# Side-chain swaps in a minibinder against UPF0102 protein GX474_08500

The target was the bacterial UPF0102 protein GX474_08500.

Target sequence: MPTFVHREESMEGKKRDTLKTGRRGEELAVNYLKSKGFQIFHTNWRAGHKELDIVAGKDGTIHFIEVRSRSRGSIVSPEQTVDRSKQRMVMAAARIYMARYNIRAEARFDVMALVFGPEGTEGSDYELKYIPDAFTLLL

Starting binder sequence: HMTEEEKLKNALFDIPIALSIKLSELQEEAEEDGLTEEEVKKKADEIYDEIAEQYMSQVETEENKEIVKKFVEEKRAQ

Predicted structure:
């Protein structure tokens, strides 16, 4: 699998990059997960203000996968932008999800990081890194 | 490069989760829409059939497809 780490110089991103990259990133993440034997249960799941990007299963474990995507040369690394506040929000959403659907499987919290090539480049120039068990929240 | 055995194991472990999600959604629909017991039974049977077909397609051998089918039938019976 390609590995990506890119340094960013500022926090300002283009609106179009964020929206379009996010949708494309989720589609690529789903395809990657399916190719690795995951069953996709939901995408873009919402309950009130709680959101989960991808909920998937494999080997009896339920995975909550946060998708982070950016254009190459953007101001933030996808891997560096999942802070503790976001981690807690995702874990809270996961608890609601598991309670709603009466799920007792073990849960894991993963990150799918994607970096896209410049707009206007033909083909699907991107780097994808799947980071299983990526949340290091001990609380 | 999952082996055939890994594909079967993955299917059998994930089926209970997939069923729990879809049957819970059906329960919510039944409560919101006032579905009759007969309507719920019909929709539940459709869910079991869909899950069986979906997970049978994830294994290659006819033997493993039959194992998946029987496993879903066992869940339906309970």
């Amino acid at each position: 699998m390609p590995t990506f780490v890119h340094r960013e110089e500022s926090m300002e991103g283009k609106k179009r990059d964020t929206l379009k990259t996010g949708r494309r990133g989720e589609e690529l993440a789903v395809n990657y997960l399916k190719s690795k034997g995951f069953q996709i249960f939901h995408t873009n799941w919402r309950a009130g203000h709680k959101e989960l990007d991808i909920v998937a299963g494999k080997d009896g474990t339920i995975h909550f996968i946060e998708v982070r995507s950016r254009s190459r040369g953007s101001i933030v690394s996808p891997e560096q932008t999942v802070d503790r506040s976001k981690q807690r929000m995702v874990m809270a959403a996961a608890r609601i999800y598991m309670a709603r659907y009466n799920i007792r499987a073990e849960a894991r919290f993963d990150v799918m990081a994607l970096v896209f090539g410049p707009e206007g480049t033909e083909g699907s120039d991107y780097e994808l890194k799947y980071i299983p068990d990526a949340f290091t929240l001990l609380l | 490069h999952m082996t055939e055995e890994e594909k079967l194991k993955n299917a059998l472990f994930d089926i209970p989760i997939a069923l729990s999600i879809k049957l819970s959604e059906l329960q919510e629909e039944a409560e919101e829409d006032g579905l009759t017991e007969e309507e719920v039974k019909k929709k539940a049977d459709e869910i079991y059939d869909e899950i069986a077909e979906q997970y049978m397609s994830q294994v290659e051998t006819e033997e493993n497809k039959e194992i998946v089918k029987k496993f879903v039938e066992e869940k339906r019976a309970q």

All structures and binding effects described here were predicted by computation, not measured in experiments.

## Trial 1: D14→L

On the binder's first helix, D14 lay against target K58 and hydrogen-bonded to the backbone of target D59 and G60. With D14→L, predicted affinity rose, and this design became the running best.

Leucine settled against target Q39, F41 and G57. Binder Y55 gained a hydrogen bond to target Q39, while binder I17 and S20 lost some loop contacts. Covering the nonpolar surface around F41 was probably worth more than the bonds made by aspartate, whose charge is costly to withdraw from water.

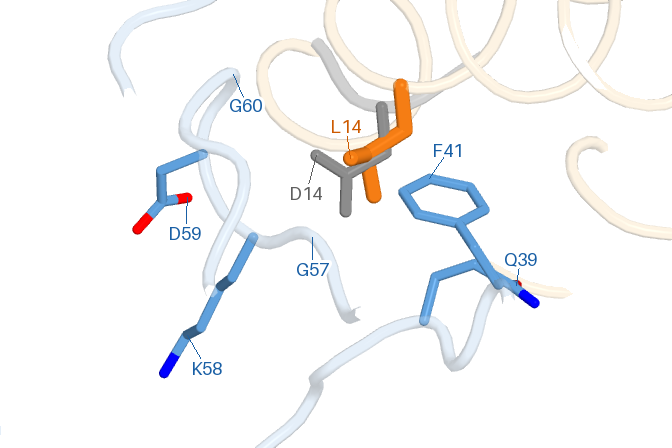
D14→L is shown with the old side chain in gray, the new one in orange, and target residues, including Q39, F41 and G57, in blue. Throughout, dashed lines are the polar contacts of just the one model drawn; the description keeps to bonds found in a majority of the models.

## Trial 2: E25→D/E28→H

Binder E25 hydrogen-bonded to target H42 and rested on Y101, while binder E28 formed a salt bridge with target R100. Swapping them for aspartate and histidine gave a poorer predicted binder.

D25 hydrogen-bonded to target Y101, H28 only grazed R100, and binder I21 lost contact with target I103. Losing the charge pairing with R100 is a plausible cause, although this trial did not separate the swaps.

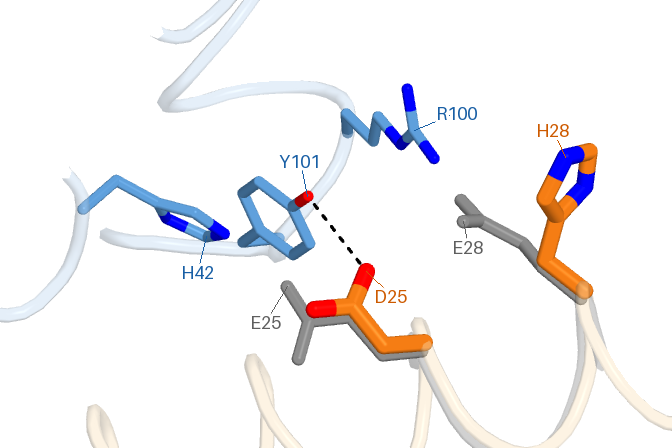
E25→D/E28→H is shown beside target H42, R100 and Y101.

## Trial 3: D33→Y

Tyrosine replaced binder D33, a first-helix residue with no lasting target contact. Predicted affinity was about the same, and the running best kept its aspartate. Y33 did not engage the target either, which probably explains the indifference.

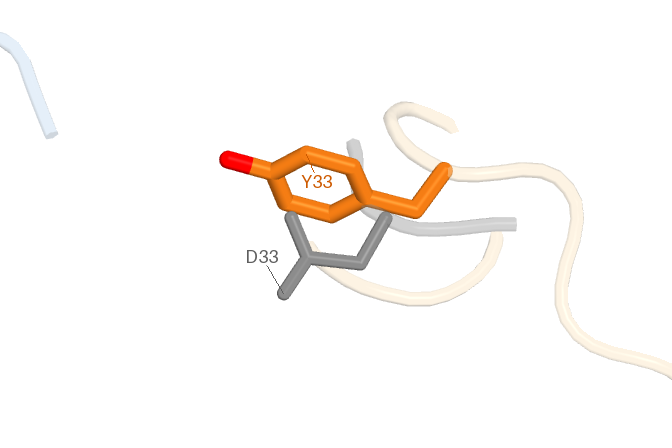
D33→Y is shown with no target residue near enough to draw.

## Trial 4: E25→K/Q58→I

Lysine replaced binder E25, the partner of target H42 and Y101, and isoleucine replaced Q58, which brushed target Q39 from the second helix. Predicted affinity fell sharply.

Neither new residue held a steady contact, and binder I21 traded target I103 for H42. Since Q58 had little contact to lose, the charge reversal near target R100 is the likelier cause, though it was not tested alone.

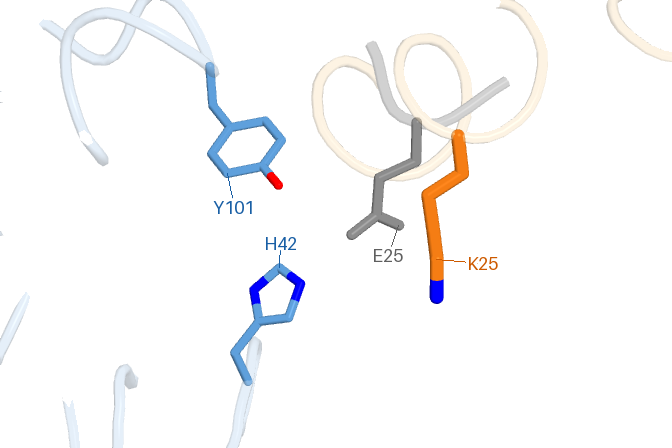
E25→K appears with target H42 and Y101.

## Trial 5: S24→E/Y55→L

Binder S24 sat against target Y101, and binder Y55 hydrogen-bonded to target Q39. With glutamate and leucine in their places, predicted affinity was much lower.

E24 still touched Y101, but L55, which has no hydroxyl, hardly reached Q39. The lost bond, a larger charged group beside the target's aromatic ring, or both could be responsible.

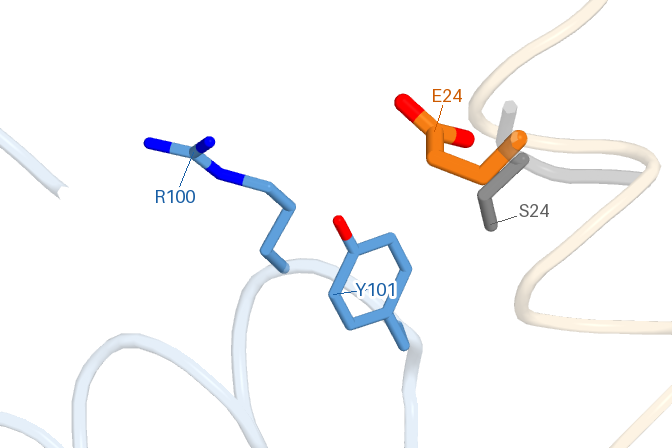
S24→E is drawn near target R100 and Y101.

## Trial 6: I21→M/E25→W

Binder I21 nestled among target F41, Y101 and I103, and one helical turn away E25 met target H42 and Y101. The I21→M/E25→W variant was a far poorer predicted binder.

It could not be placed reliably on the target, so its contacts offer no explanation. A flexible methionine and a bulky tryptophan may simply have fitted this surface badly.

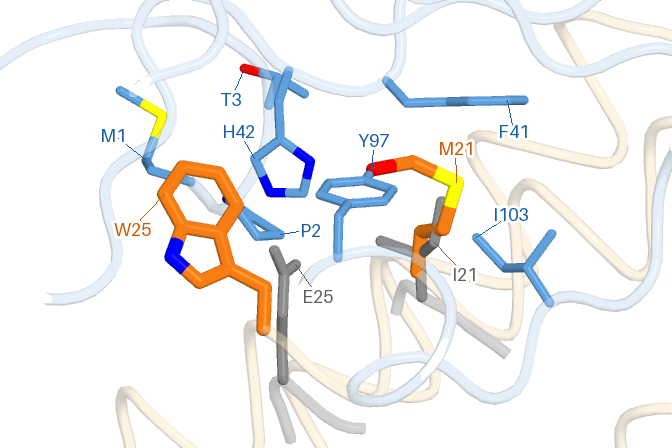
I21→M/E25→W is shown with target residues including F41, H42, Y97 and I103.

## Trial 7: S20→N/Q54→K

Asparagine replaced binder S20, which skimmed target Y101 and N102, and lysine replaced binder Q54, which hydrogen-bonded to target Q39. Predicted affinity hardly moved, and neither swap was kept.

N20 bonded to the backbone of N102, while K54 retained only a faint contact with Q39. The gain may have offset the loss, or neither bond mattered much.

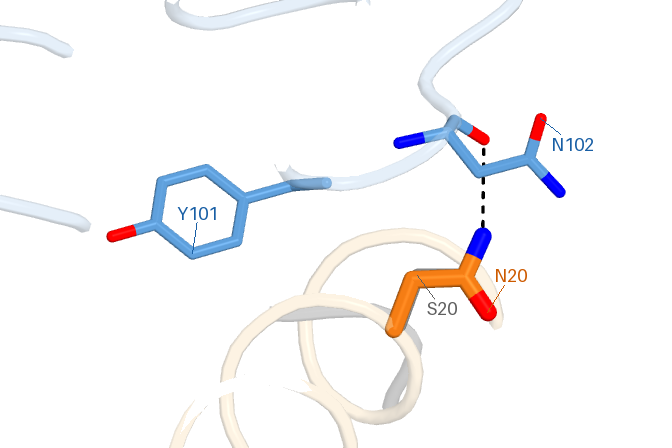
S20→N appears next to target Y101 and N102.

## Trial 8: F13→L/L14→F

Two binder neighbours exchanged side chains: F13, which leaned on target G60, and L14, which covered target Q39, F41 and G57. Predicted affinity fell.

L13 scarcely met target D59 and G60, while F14 touched F41, G57, K58 and G60 but left Q39. The rigid ring may suit position 14 less well than leucine, although the swap at 13 could also have contributed.

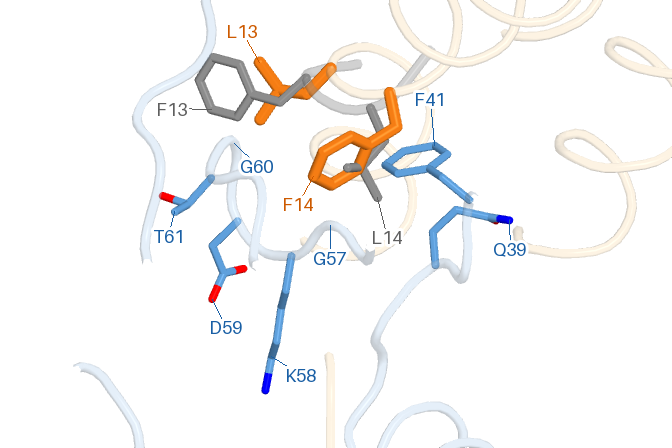
F13→L/L14→F is shown with target Q39, F41 and the stretch from G57 to T61.

## Trial 9: I17→Y

Binder I17 made nonpolar contacts with target F41 and I103. Swapping it for tyrosine produced a poorer predicted binder.

Y17 touched target I103 and A105 but no longer F41, and binder Y55 lost its bond to target Q39. The longer side chain probably could not sit against F41 as compact isoleucine did.

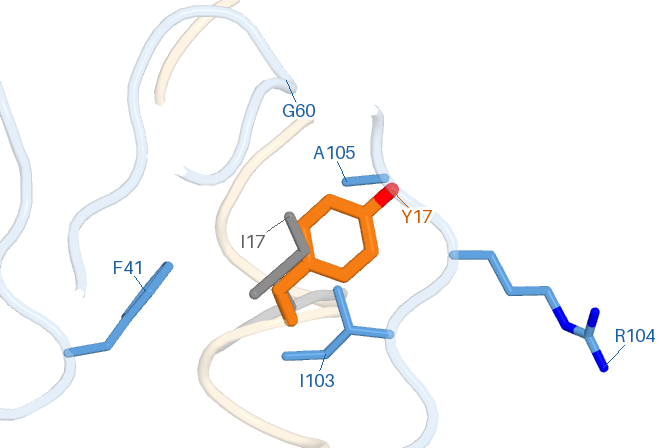
I17→Y is drawn among target F41, G60, I103, R104 and A105.

## Trial 10: S20→V/E28→W

Valine replaced binder S20, in light contact with target Y101 and N102, and tryptophan replaced binder E28, the salt-bridge partner of target R100. A large fall in predicted affinity followed.

Both new residues lay against Y101, and W28 also against R100. The added packing apparently could not replace the charge pair, though valine's low helix propensity may have shared the blame.

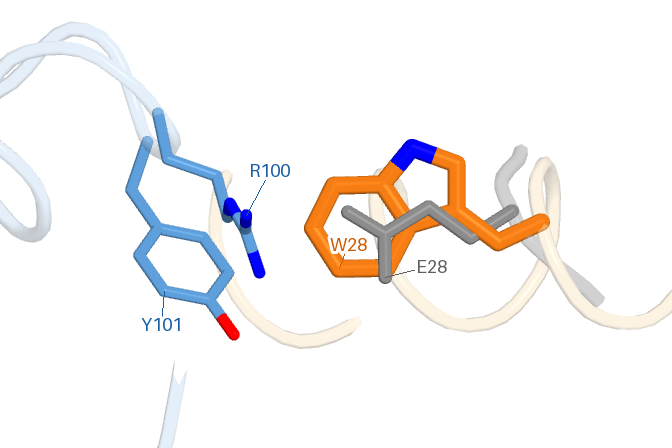
E28→W is shown alongside target R100 and Y101.

## Trial 11: N10→D/I21→L

Binder N10 hydrogen-bonded to the backbone of target D59, and binder I21 contacted target F41, Y101 and I103. After N10→D/I21→L, predicted affinity was far lower.

No dependable bound arrangement emerged, leaving the cause uncertain. Both swaps preserve size, but aspartate lacks asparagine's hydrogen-bond donor, and leucine branches at a different carbon from isoleucine.

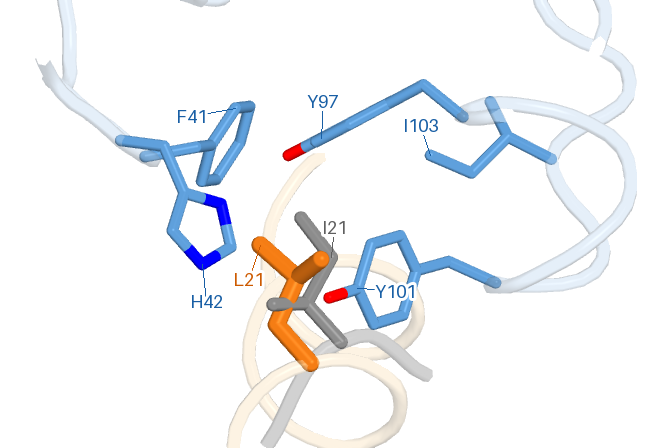
I21→L appears with target F41, H42, Y97, Y101 and I103.

## Trial 12: N10→R/F13→G

Arginine replaced binder N10, bonded to the backbone of target D59, and glycine replaced binder F13, which rested on target G60. The result was a better predicted binder and became the running best.

R10 bonded to the backbone of target G37, and G13 made little contact. Binder I17 gained target G60 and A105 while losing I103, and binder S20 bonded to the backbone of target N102. Removing the ring may have let the helix settle against the target's loops, but neither swap was isolated.

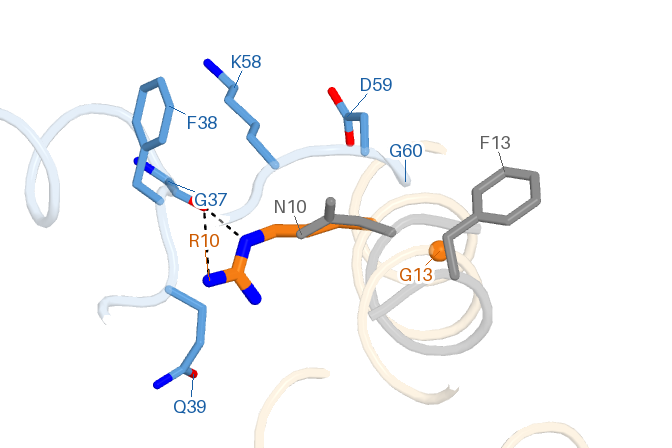
N10→R/F13→G is shown with target G37 to Q39 and K58 to G60.

## Trial 13: R10→L/E28→K

In the new running best, R10 bonded to target G37 and E28 still paired with target R100. R10→L/E28→K made the design a much poorer predicted binder.

L10 lay against target K58 and D59 without the hydrogen bond, and K28 put a positive charge close to R100. Turning attraction into repulsion probably hurt, in keeping with the other variants that gave up E28, all of which also carried a second swap.

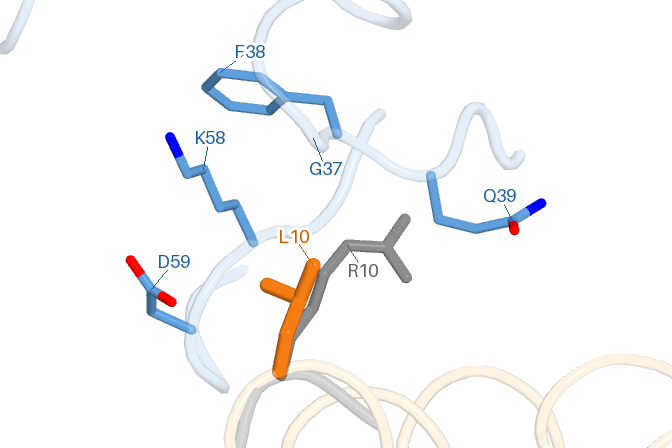
R10→L is drawn near target G37, K58 and D59.

## Trial 14: Y55→N

Asparagine replaced binder Y55, which by now touched target Q39 and F41 only lightly. Predicted affinity was lower.

N55 had no stable contact, and binder S20 and Q54 lost their bonds to target N102 and Q39. Binder R10 paired with target D59 but also approached the positive K58. The tyrosine may have steadied the binder's placement more than its light contacts suggested.

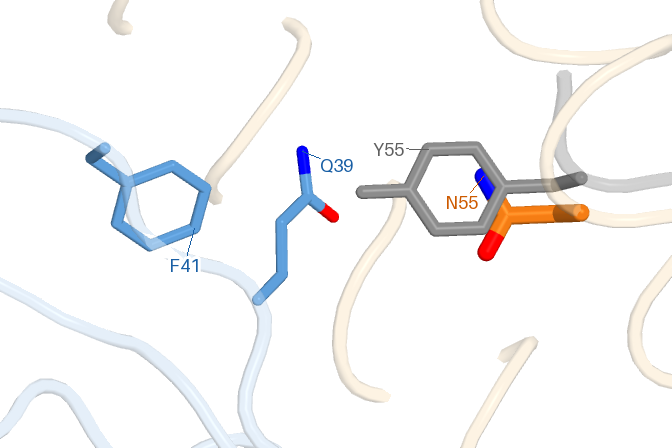
Y55→N appears beside target Q39 and F41.

## Trial 15: E25→D

Binder E25, still contacting target H42 and Y101, was shortened to aspartate. Predicted affinity stayed about level, so the running best retained E25.

D25 exchanged those contacts for a salt bridge with target R100, which perhaps compensated. This points to E28→H as the costly swap in trial 2, although the background differed.

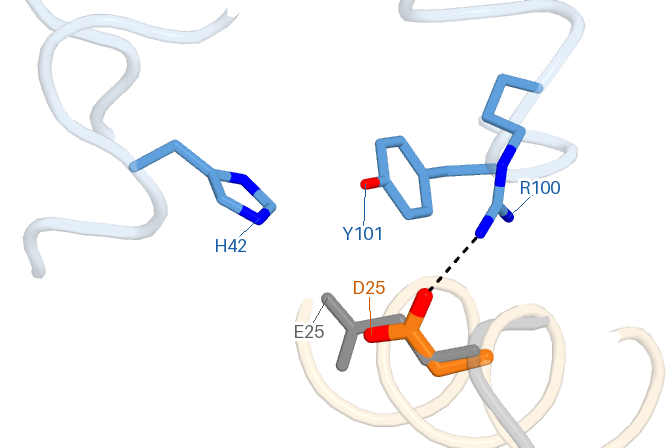
E25→D is shown with target H42, R100 and Y101.

## Trial 16: R10→N/D33→Y

Binder R10, bonded to target G37, returned to asparagine, and binder D33, clear of the target, became tyrosine. Predicted affinity rose, and both swaps were kept.

N10 bonded to the backbones of both target G37 and D59, and binder L14 added a contact with target K58. Y33 still had no steady partner and had made little difference in trial 3, so asparagine's bridging of two loops is the likelier reason.

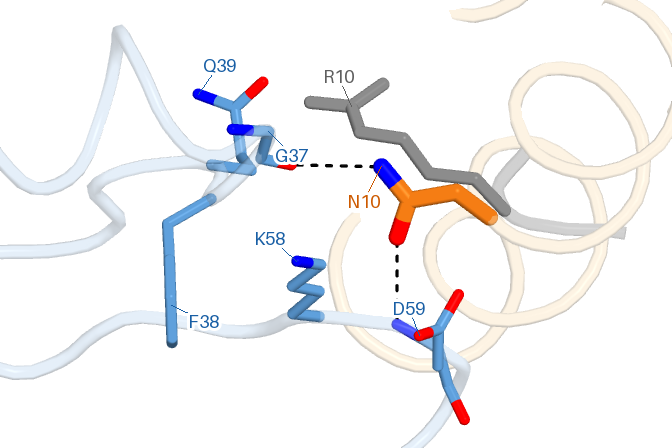
R10→N is drawn with target G37, F38, Q39, K58 and D59.

## What this target wants from a binder

The overall best came from trial 16. It carried F13→G/D14→L/D33→Y and was a far better predicted binder than the start, with a confidently modelled interface.

Final binder sequence: HMTEEEKLKNALGLIPIALSIKLSELQEEAEEYGLTEEEVKKKADEIYDEIAEQYMSQVETEENKEIVKKFVEEKRAQ

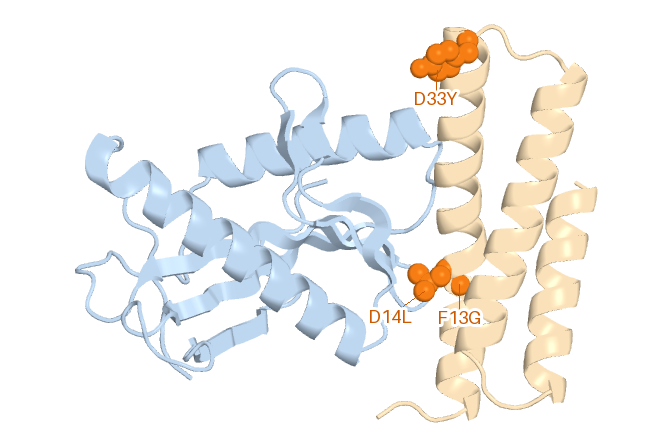
The final complex is shown with the target in pale blue, the binder in pale orange, and side chains that differ from the start as orange spheres.

The predictions favor an aliphatic stripe along the binder's first helix, with L14, I17 and I21 all meeting target F41. At one end, they favor N10 bonding to the backbone of target G37 and D59, accompanied by glycine at 13. At the other, they favor small S24 against target Y101, either acidic residue at 25, and E28 paired with target R100. On the second helix, Y55 and Q54 bond to target Q39, with the tyrosine apparently harder to replace.

The predictions argue against aspartate at binder position 14, tyrosine at 17 and a smaller side chain at 55. Less certainly, because the swaps came in pairs, they also argue against phenylalanine at 14, reshaping I21, glutamate at 24, and positive or bulky aromatic residues at 25 and 28.